# Nanobody substitutions against an archaeal DUF2283 protein

The target is a DUF2283 domain-containing protein from a Candidatus Woesearchaeota archaeon.

Target sequence: MLNSMAKRISYDMENDILAVHKGFSSDERFKSNIDAGDFVLDISTKERVRGIEVMNASKFFKEFKIGREMLENIENADFNATIKPDSIIVSIVIKSRDLKEEMPVKIAVPLAVC

Starting nanobody, numbered sequentially along the chain: QVQLVESGGGLVQPGGSLRLSCAASGFTFSLNRMTWVRQAPGKGPEWIATITRTSYPWYADSTKGRFTISRDNAKNTLYLQMTSLKPEDTALYYCARGAFGPRNLHKIKYRGPGTQVTVSS

Modelled complex:
């Protein structure tokens, strides 16, 4: 049996949280999360980003012309992440029912220097 | 104040099933990730499963396929459905507020007193 491999996109309208989870491959598991203000990143045992939660999502995505109604009507989303020494760069692509084209968003999540 | 109370433990034969509950109060349950942990006598704590605010679950290898974590935000309750129980599943099971994994259980701040599960012939 494979791990929980199902990609799941959800927007919690009540709490204004956008979540995208990609699951874990059979040779990796959840390791920890990184809390960075309004962003939570889920890190695997292979040091890969397998999930992102964006709190206050309607406020954050407003800068990218992605309104609350678009978040409520998401058909698909995906992300890729690049881990750098002092940050994680997350590229999110959102497809809403109301749009002809996918909407790209790029987030730089600073990492604490310890 | 933050309160977590587990129930549903007991004595069960190998191969049996149990459903554990964790009743939560004193915080906004729907905004918190939740975790199940177990601890057998004389052993350290073992991470079992974590569930996100939007009900996305992760499982430890030792229990994957046999245990299912779930939540009912309307009832402020976390669940652990256990099946195909084995004697090595005997432990105190407790819930914790937050997302944890096998290496950071020492960071748990809010947990319940636990419910005992004993799997024995």
């Amino acid at each position: 049996m494979l791990n929980s491999m199902a990609k799941r996109i959800s927007y919690d309208m009540e709490n204004d949280i956008l979540a995208v989870h990609k699951g874990f491959s059979s040779d990796e598991r959840f390791k920890s999360n990184i809390d960075a203000g309004d962003f939570v990143l889920d890190i695997s045992t292979k040091e890969r980003v397998r999930g992102i939660e964006v709190m206050n999502a309607s406020k954050f995505f407003k800068e990218f012309k992605i309104g609350r109604e678009m978040l409520e009507n998401i058909e698909n989303a995906d992300f890729n992440a690049t881990i750098k020494p002092d940050s994680i760069i997350v590229s999110i692509v959102i497809k809403s029912r109301d749009l002809k084209e996918e909407m790209p968003v790029k987030i730089a999540v600073p990492l604490a220097v310890c | 104040q933050v309160q977590l109370v587990e129930s549903g433990g007991g004595l069960v034969q190998p191969g049996g099933s149990l459903r554990l509950s964790c009743a939560a109060s004193g915080f906004t349950f729907s905004l918190n990730r939740m975790t199940w942990v177990r601890q057998a006598p004389g052993k350290g704590p073992e991470w079992i499963a974590t569930i996100t605010r939007t009900s996305y679950p992760w499982y430890a290898d030792s229990t994957k396929g046999r245990f299912t974590i779930s939540r009912d935000n309307a009832k402020n309750t976390l669940y652990l459905q256990m099946t195909s129980l084995k004697p090595e599943d005997t432990a105190l099971y407790y819930c914790a507020r937050g997302a944890f994994g096998p290496r950071n259980l020492h960071k748990i701040k809010y947990r319940g007193p636990g419910t005992q599960v004993t799997v024995s012939s």

Every structure and every effect on binding described here is computed, and none has been tested by experiment.

## Design 1: Arg33Leu

The starting nanobody is our first reference. Its Arg33, in CDR1, forms salt bridges with target Asp42 and Glu53. Relative to the reference, Arg33Leu is predicted to bind far worse. The variant cannot be placed reliably on the target, but a likely cause is that leucine leaves those acidic side chains without their positive partner.

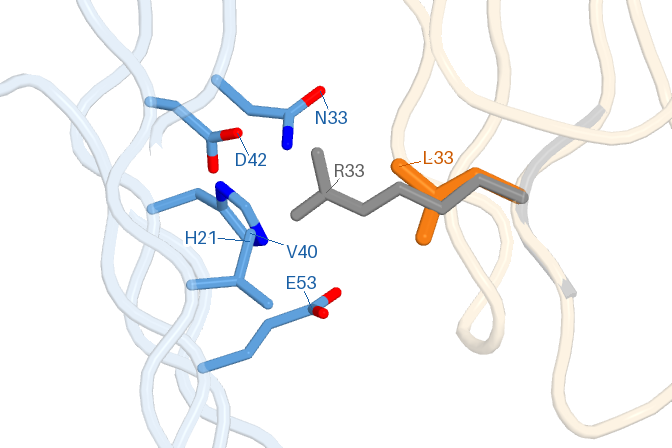
Arg33Leu overlaid on the reference pose, with the old side chain gray, the new one orange, and target residues including Asp42 and Glu53 blue. Only one of the repeated predictions is pictured each time, with dashes for its possible hydrogen bonds; the discussion ignores those that don't recur across predictions.

## Design 2: Arg53Trp

Arg53, in CDR2, rests against target Ile17 and pairs its charge with target Glu53. As far as binding goes, Arg53Trp is predicted to be detrimental. The modeled complex is too uncertain to show new contacts. Tryptophan offers plenty of hydrophobic surface, but presumably cannot make up for the salt bridge.

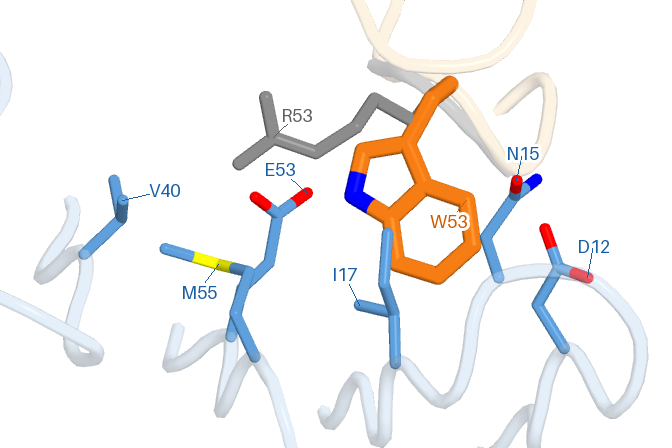
Arg53Trp overlaid on the reference pose, near target Ile17, Glu53 and Met55.

## Design 3: Trp58Tyr

Tyrosine replaces CDR2's Trp58, which lies against target His21, Phe24 and Phe30. The predicted call: far better, making this the new reference.

Tyr58 still touches both phenylalanines and now hydrogen-bonds to target His21 and Asp42. Elsewhere, binder Trp47 gains contact with target Phe30, while binder Thr54 loses its hydrogen bond to target Ser10. The smaller ring may fit this aromatic patch better, though this design alone cannot separate shape from hydrogen bonding.

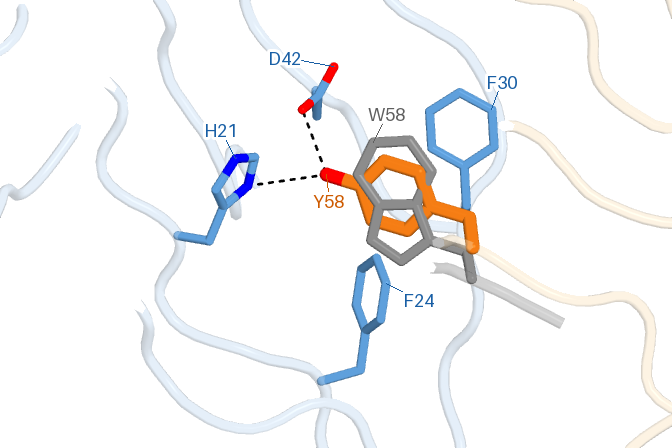
Trp58Tyr among target His21, Phe24, Phe30 and Asp42.

## Design 4: Ser30Tyr

Ser30, in CDR1, only grazes target Asn15. Compared with the reference, Ser30Tyr is expected to bind much worse. The tyrosine settles against Asn15, but neighboring binder Leu31 loses its own contact with that residue. The large ring seems to displace a useful interaction.

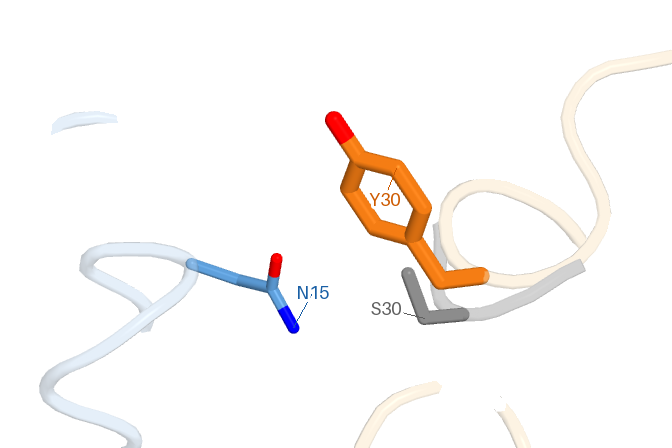
Ser30Tyr beside target Asn15.

## Design 5: Gly101Leu

Gly101, in CDR3, makes light contact with target Phe30 and Lys31. For binding, Gly101Leu is expected to be harmful. The leucine lies against target Ser32 instead, a small polar partner with little to offer it. The loop may also need the backbone freedom that glycine allows.

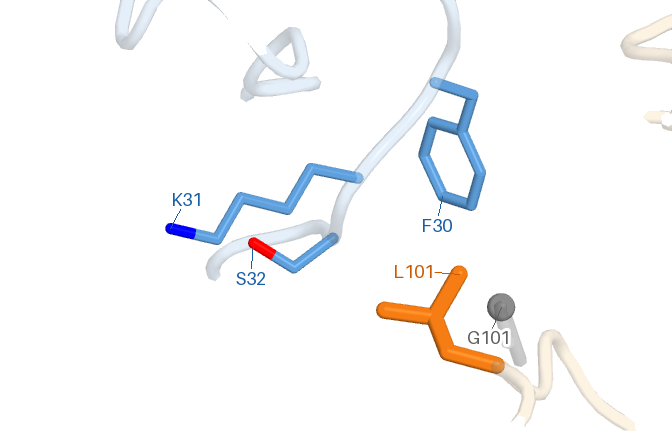
Gly101Leu with target Phe30, Lys31 and Ser32.

## Design 6: Tyr56Met

Methionine replaces CDR2's Tyr56, which contacts target Met5, Arg8 and His21 and hydrogen-bonds to the backbone of target Ala6. The computed verdict: far worse. No dependable pose emerges. Methionine is flexible and has neither a flat ring nor a hydroxyl, so it probably cannot reproduce tyrosine's mix of packing and polar contact.

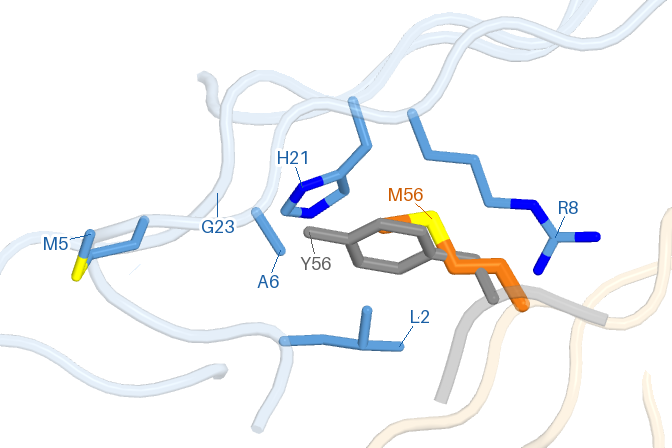
Tyr56Met near target Met5, Ala6, Arg8 and His21.

## Design 7: Ala99His

Ala99, in CDR3, just brushes target Asn33. Against the reference, Ala99His is predicted to bind far worse. Histidine reaches target Phe30 and Asn33, and binder Thr54 gains a backbone hydrogen bond with target Arg8. These added contacts do not explain the decline, though the rigid ring may be awkward to accommodate.

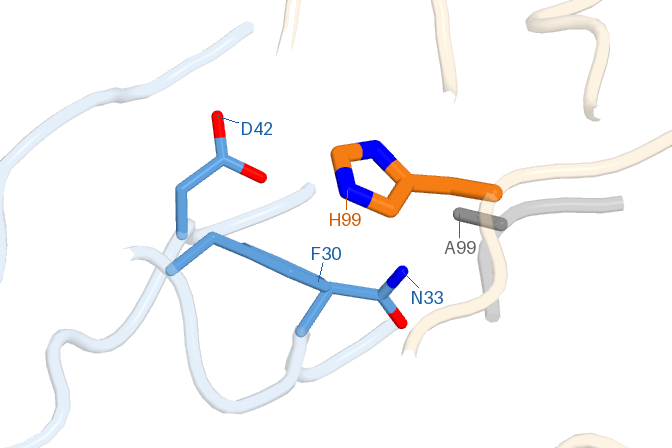
Ala99His with target Phe30, Asn33 and Asp42.

## Design 8: Phe100Ile

Despite its size, CDR3's Phe100 makes only glancing contact with target Phe30. In terms of predicted binding, Phe100Ile is beneficial, and it joins Trp58Tyr in the reference.

Ile100 itself merely skims target Phe30 and Asn33. The gains appear elsewhere: binder Pro102 meets Phe30, and binder Ala99 and Thr54 make backbone hydrogen bonds with target Asn33 and Arg8, respectively. The smaller, branched side chain may help indirectly, by letting the loop settle against the target.

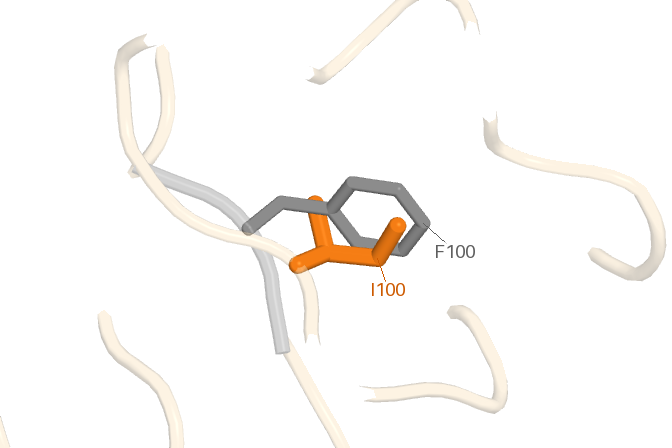
Phe100Ile, with no target residue near enough to be drawn.

## Design 9: Arg53Leu

Leucine replaces binder Arg53, which now contacts target Ile17, Glu53 and Met55 and holds Glu53 by a salt bridge and a backbone hydrogen bond. The predicted call: far worse.

Leucine keeps the packing and the backbone bond, but the salt bridge goes. The pose also shifts, costing binder Tyr56 its packing with target Ser4 and binder Ala99 its bond to target Asn33. Together with Arg53Trp, this suggests that hydrophobic contact cannot replace the charge.

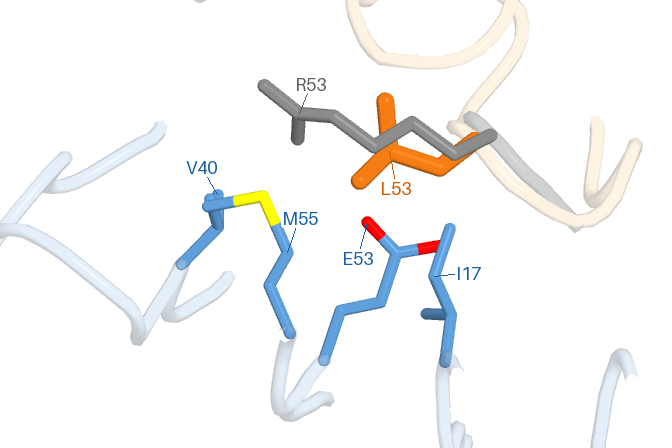
Arg53Leu with target Ile17, Val40, Glu53 and Met55.

## Design 10: Pro57Trp

Pro57, in CDR2, sits against Leu2 and Asn3 at the target's N-terminus. Relative to the reference, Pro57Trp is predicted to bind worse. Tryptophan touches target Asn3 and Ala6, and binder Arg103 gains a backbone hydrogen bond with target Lys31. However, binder Ser55 loses its backbone bond to target Arg8, and binder Tyr56 lets go of target Ser4. Proline's stiffness may keep these neighbors in position.

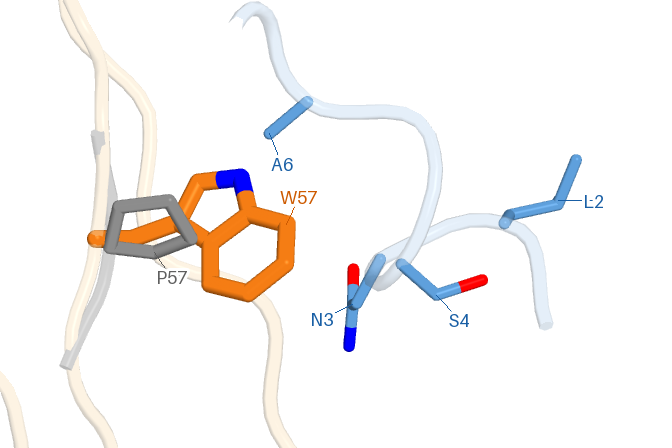
Pro57Trp beside target Leu2, Asn3, Ser4 and Ala6.

## Design 11: Gly101Leu

This substitution returns with Ile100 now next door and binder Gly101 lightly touching target Phe30. As far as modeled binding goes, it is strongly detrimental. Leucine again meets target Ser32, and this time the pose moves. Binder Thr54 and Ser55 lose their backbone bonds to target Arg8, and binder Arg53 its packing with target Glu53. A loss in both backgrounds suggests that the loop depends on glycine's small size or flexibility.

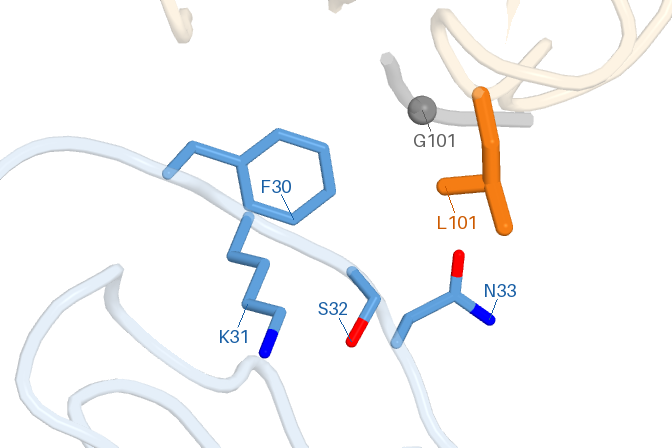
Gly101Leu with target Phe30, Lys31, Ser32 and Asn33.

## Design 12: Thr54Gln

Glutamine replaces CDR2's Thr54, which nestles against target Ile17 and Ala19 and makes a backbone hydrogen bond with target Arg8. The computed verdict: much worse.

Gln54 trades these for hydrogen bonds to target Ser10 and the backbone of target Asp12 and Ile17. Meanwhile, binder Ser30 and Ala99 lose their bonds to target Asn15 and Asn33, and binder Arg53 loses packing with target Glu53. The longer side chain's polar contacts apparently do not repay the loss of threonine's compact fit.

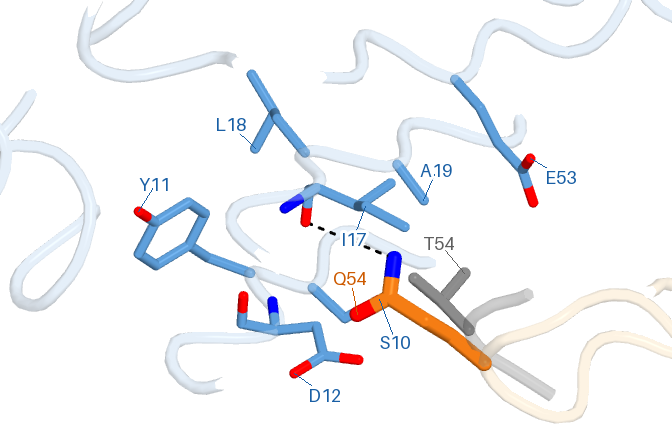
Thr54Gln near target Ser10, Asp12, Ile17 and Ala19.

## Design 13: Arg33Ser

Binder Arg33 now leans on target Val40 while still bridging target Asp42 and Glu53. Compared with the reference, Arg33Ser is expected to bind far worse. Its position on the target is uncertain. A small polar residue fares poorly here, as hydrophobic leucine does, which points to a need for arginine's charge and reach.

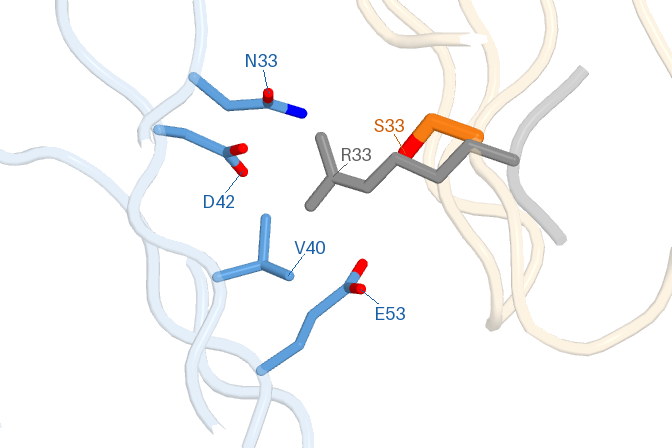
Arg33Ser with target Asn33, Val40, Asp42 and Glu53.

## Design 14: Tyr56Gln

In this reference, binder Tyr56 hydrogen-bonds to the backbone of target Ser4 and Ala6 and lies against target Ser4, Arg8 and His21. For binding, Tyr56Gln is predicted to be very damaging. Only the His21 contact survives, and binder Ser55 loses its backbone bond to Arg8. Polarity without the ring seems no more adequate than methionine's hydrophobicity.

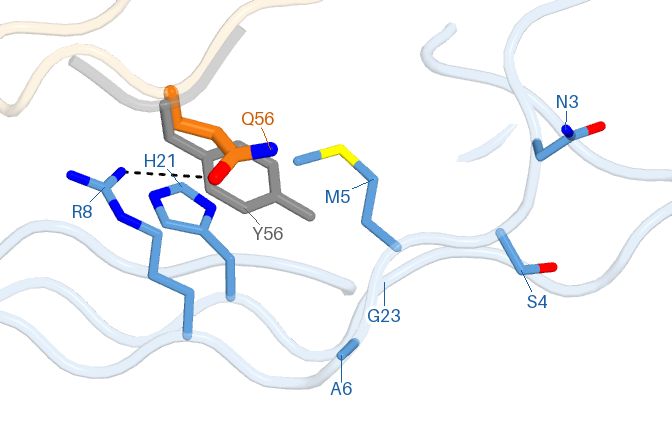
Tyr56Gln near target Ser4, Ala6, Arg8 and His21.

## Design 15: Ala99Asn

Asparagine replaces binder Ala99, which has a backbone hydrogen bond with target Asn33. The predicted call: better, and the substitution enters the reference. Asn99 keeps that bond and adds a hydrogen bond to target Asp35, the likely source of the gain. Its compact amide reaches a polar partner that the bulkier histidine, tried in an earlier background, does not.

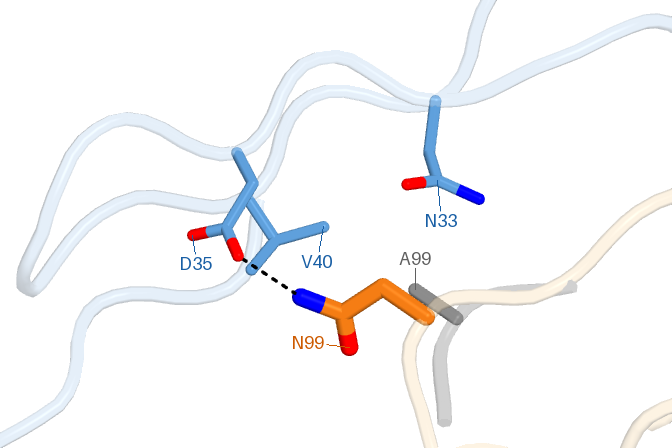
Ala99Asn with target Asn33, Asp35 and Val40.

## Design 16: Tyr58Phe

Binder Tyr58 hydrogen-bonds to target His21 and Asp42 and rests against target Phe24, Phe30 and Asp42. Relative to the reference, Tyr58Phe is predicted to bind about the same, so tyrosine stays. Phenylalanine retains the packing without the hydrogen bonds, while binder Arg53 loses packing with target Glu53. The hydroxyl appears dispensable, suggesting that Trp58Tyr helps mainly through ring size and fit.

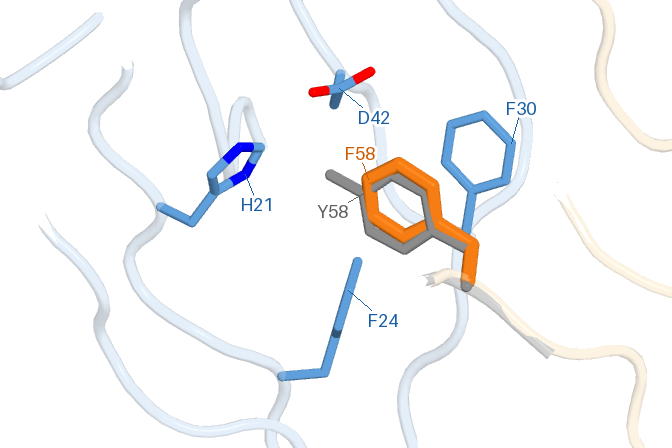
Tyr58Phe among target His21, Phe24, Phe30 and Asp42.

## What this target wants from a binder

The best overall is design 15, carrying Trp58Tyr/Ala99Asn/Phe100Ile. It is predicted to bind far better than the start, with a confidently modeled interface.

Final sequence: QVQLVESGGGLVQPGGSLRLSCAASGFTFSLNRMTWVRQAPGKGPEWIATITRTSYPYYADSTKGRFTISRDNAKNTLYLQMTSLKPEDTALYYCARGNIGPRNLHKIKYRGPGTQVTVSS

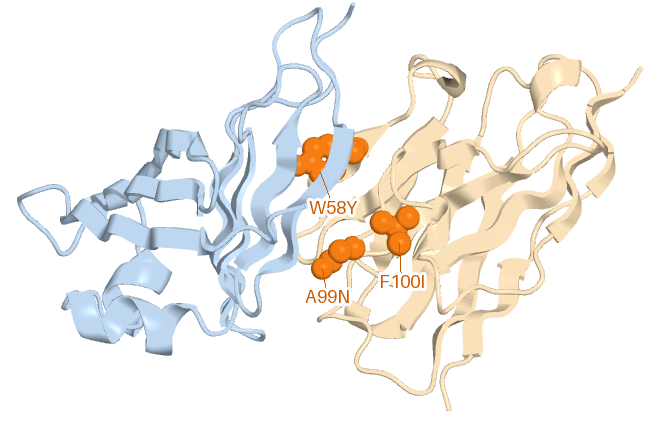
The final complex, with the target pale blue, the binder pale orange and the side chains of Trp58Tyr/Ala99Asn/Phe100Ile as orange spheres.

The predictions favor arginines at binder positions 33 and 53, facing the acidic patch of target Asp42 and Glu53. In CDR2 they also favor compact Thr54, Tyr56 against the target's N-terminal stretch, rigid Pro57, and a single aromatic ring at 58 beside target Phe24 and Phe30. In CDR3 they prefer a small hydrogen-bond donor, asparagine, at 99, isoleucine over phenylalanine at 100, and glycine at 101.

They argue against removing either arginine's charge, giving up the ring at 56, or putting bulky side chains at binder positions 30, 54, 57, 99 or 101. Several of those larger residues make new contacts and still lower predicted binding, so each new contact should be weighed against what the rest of the interface loses.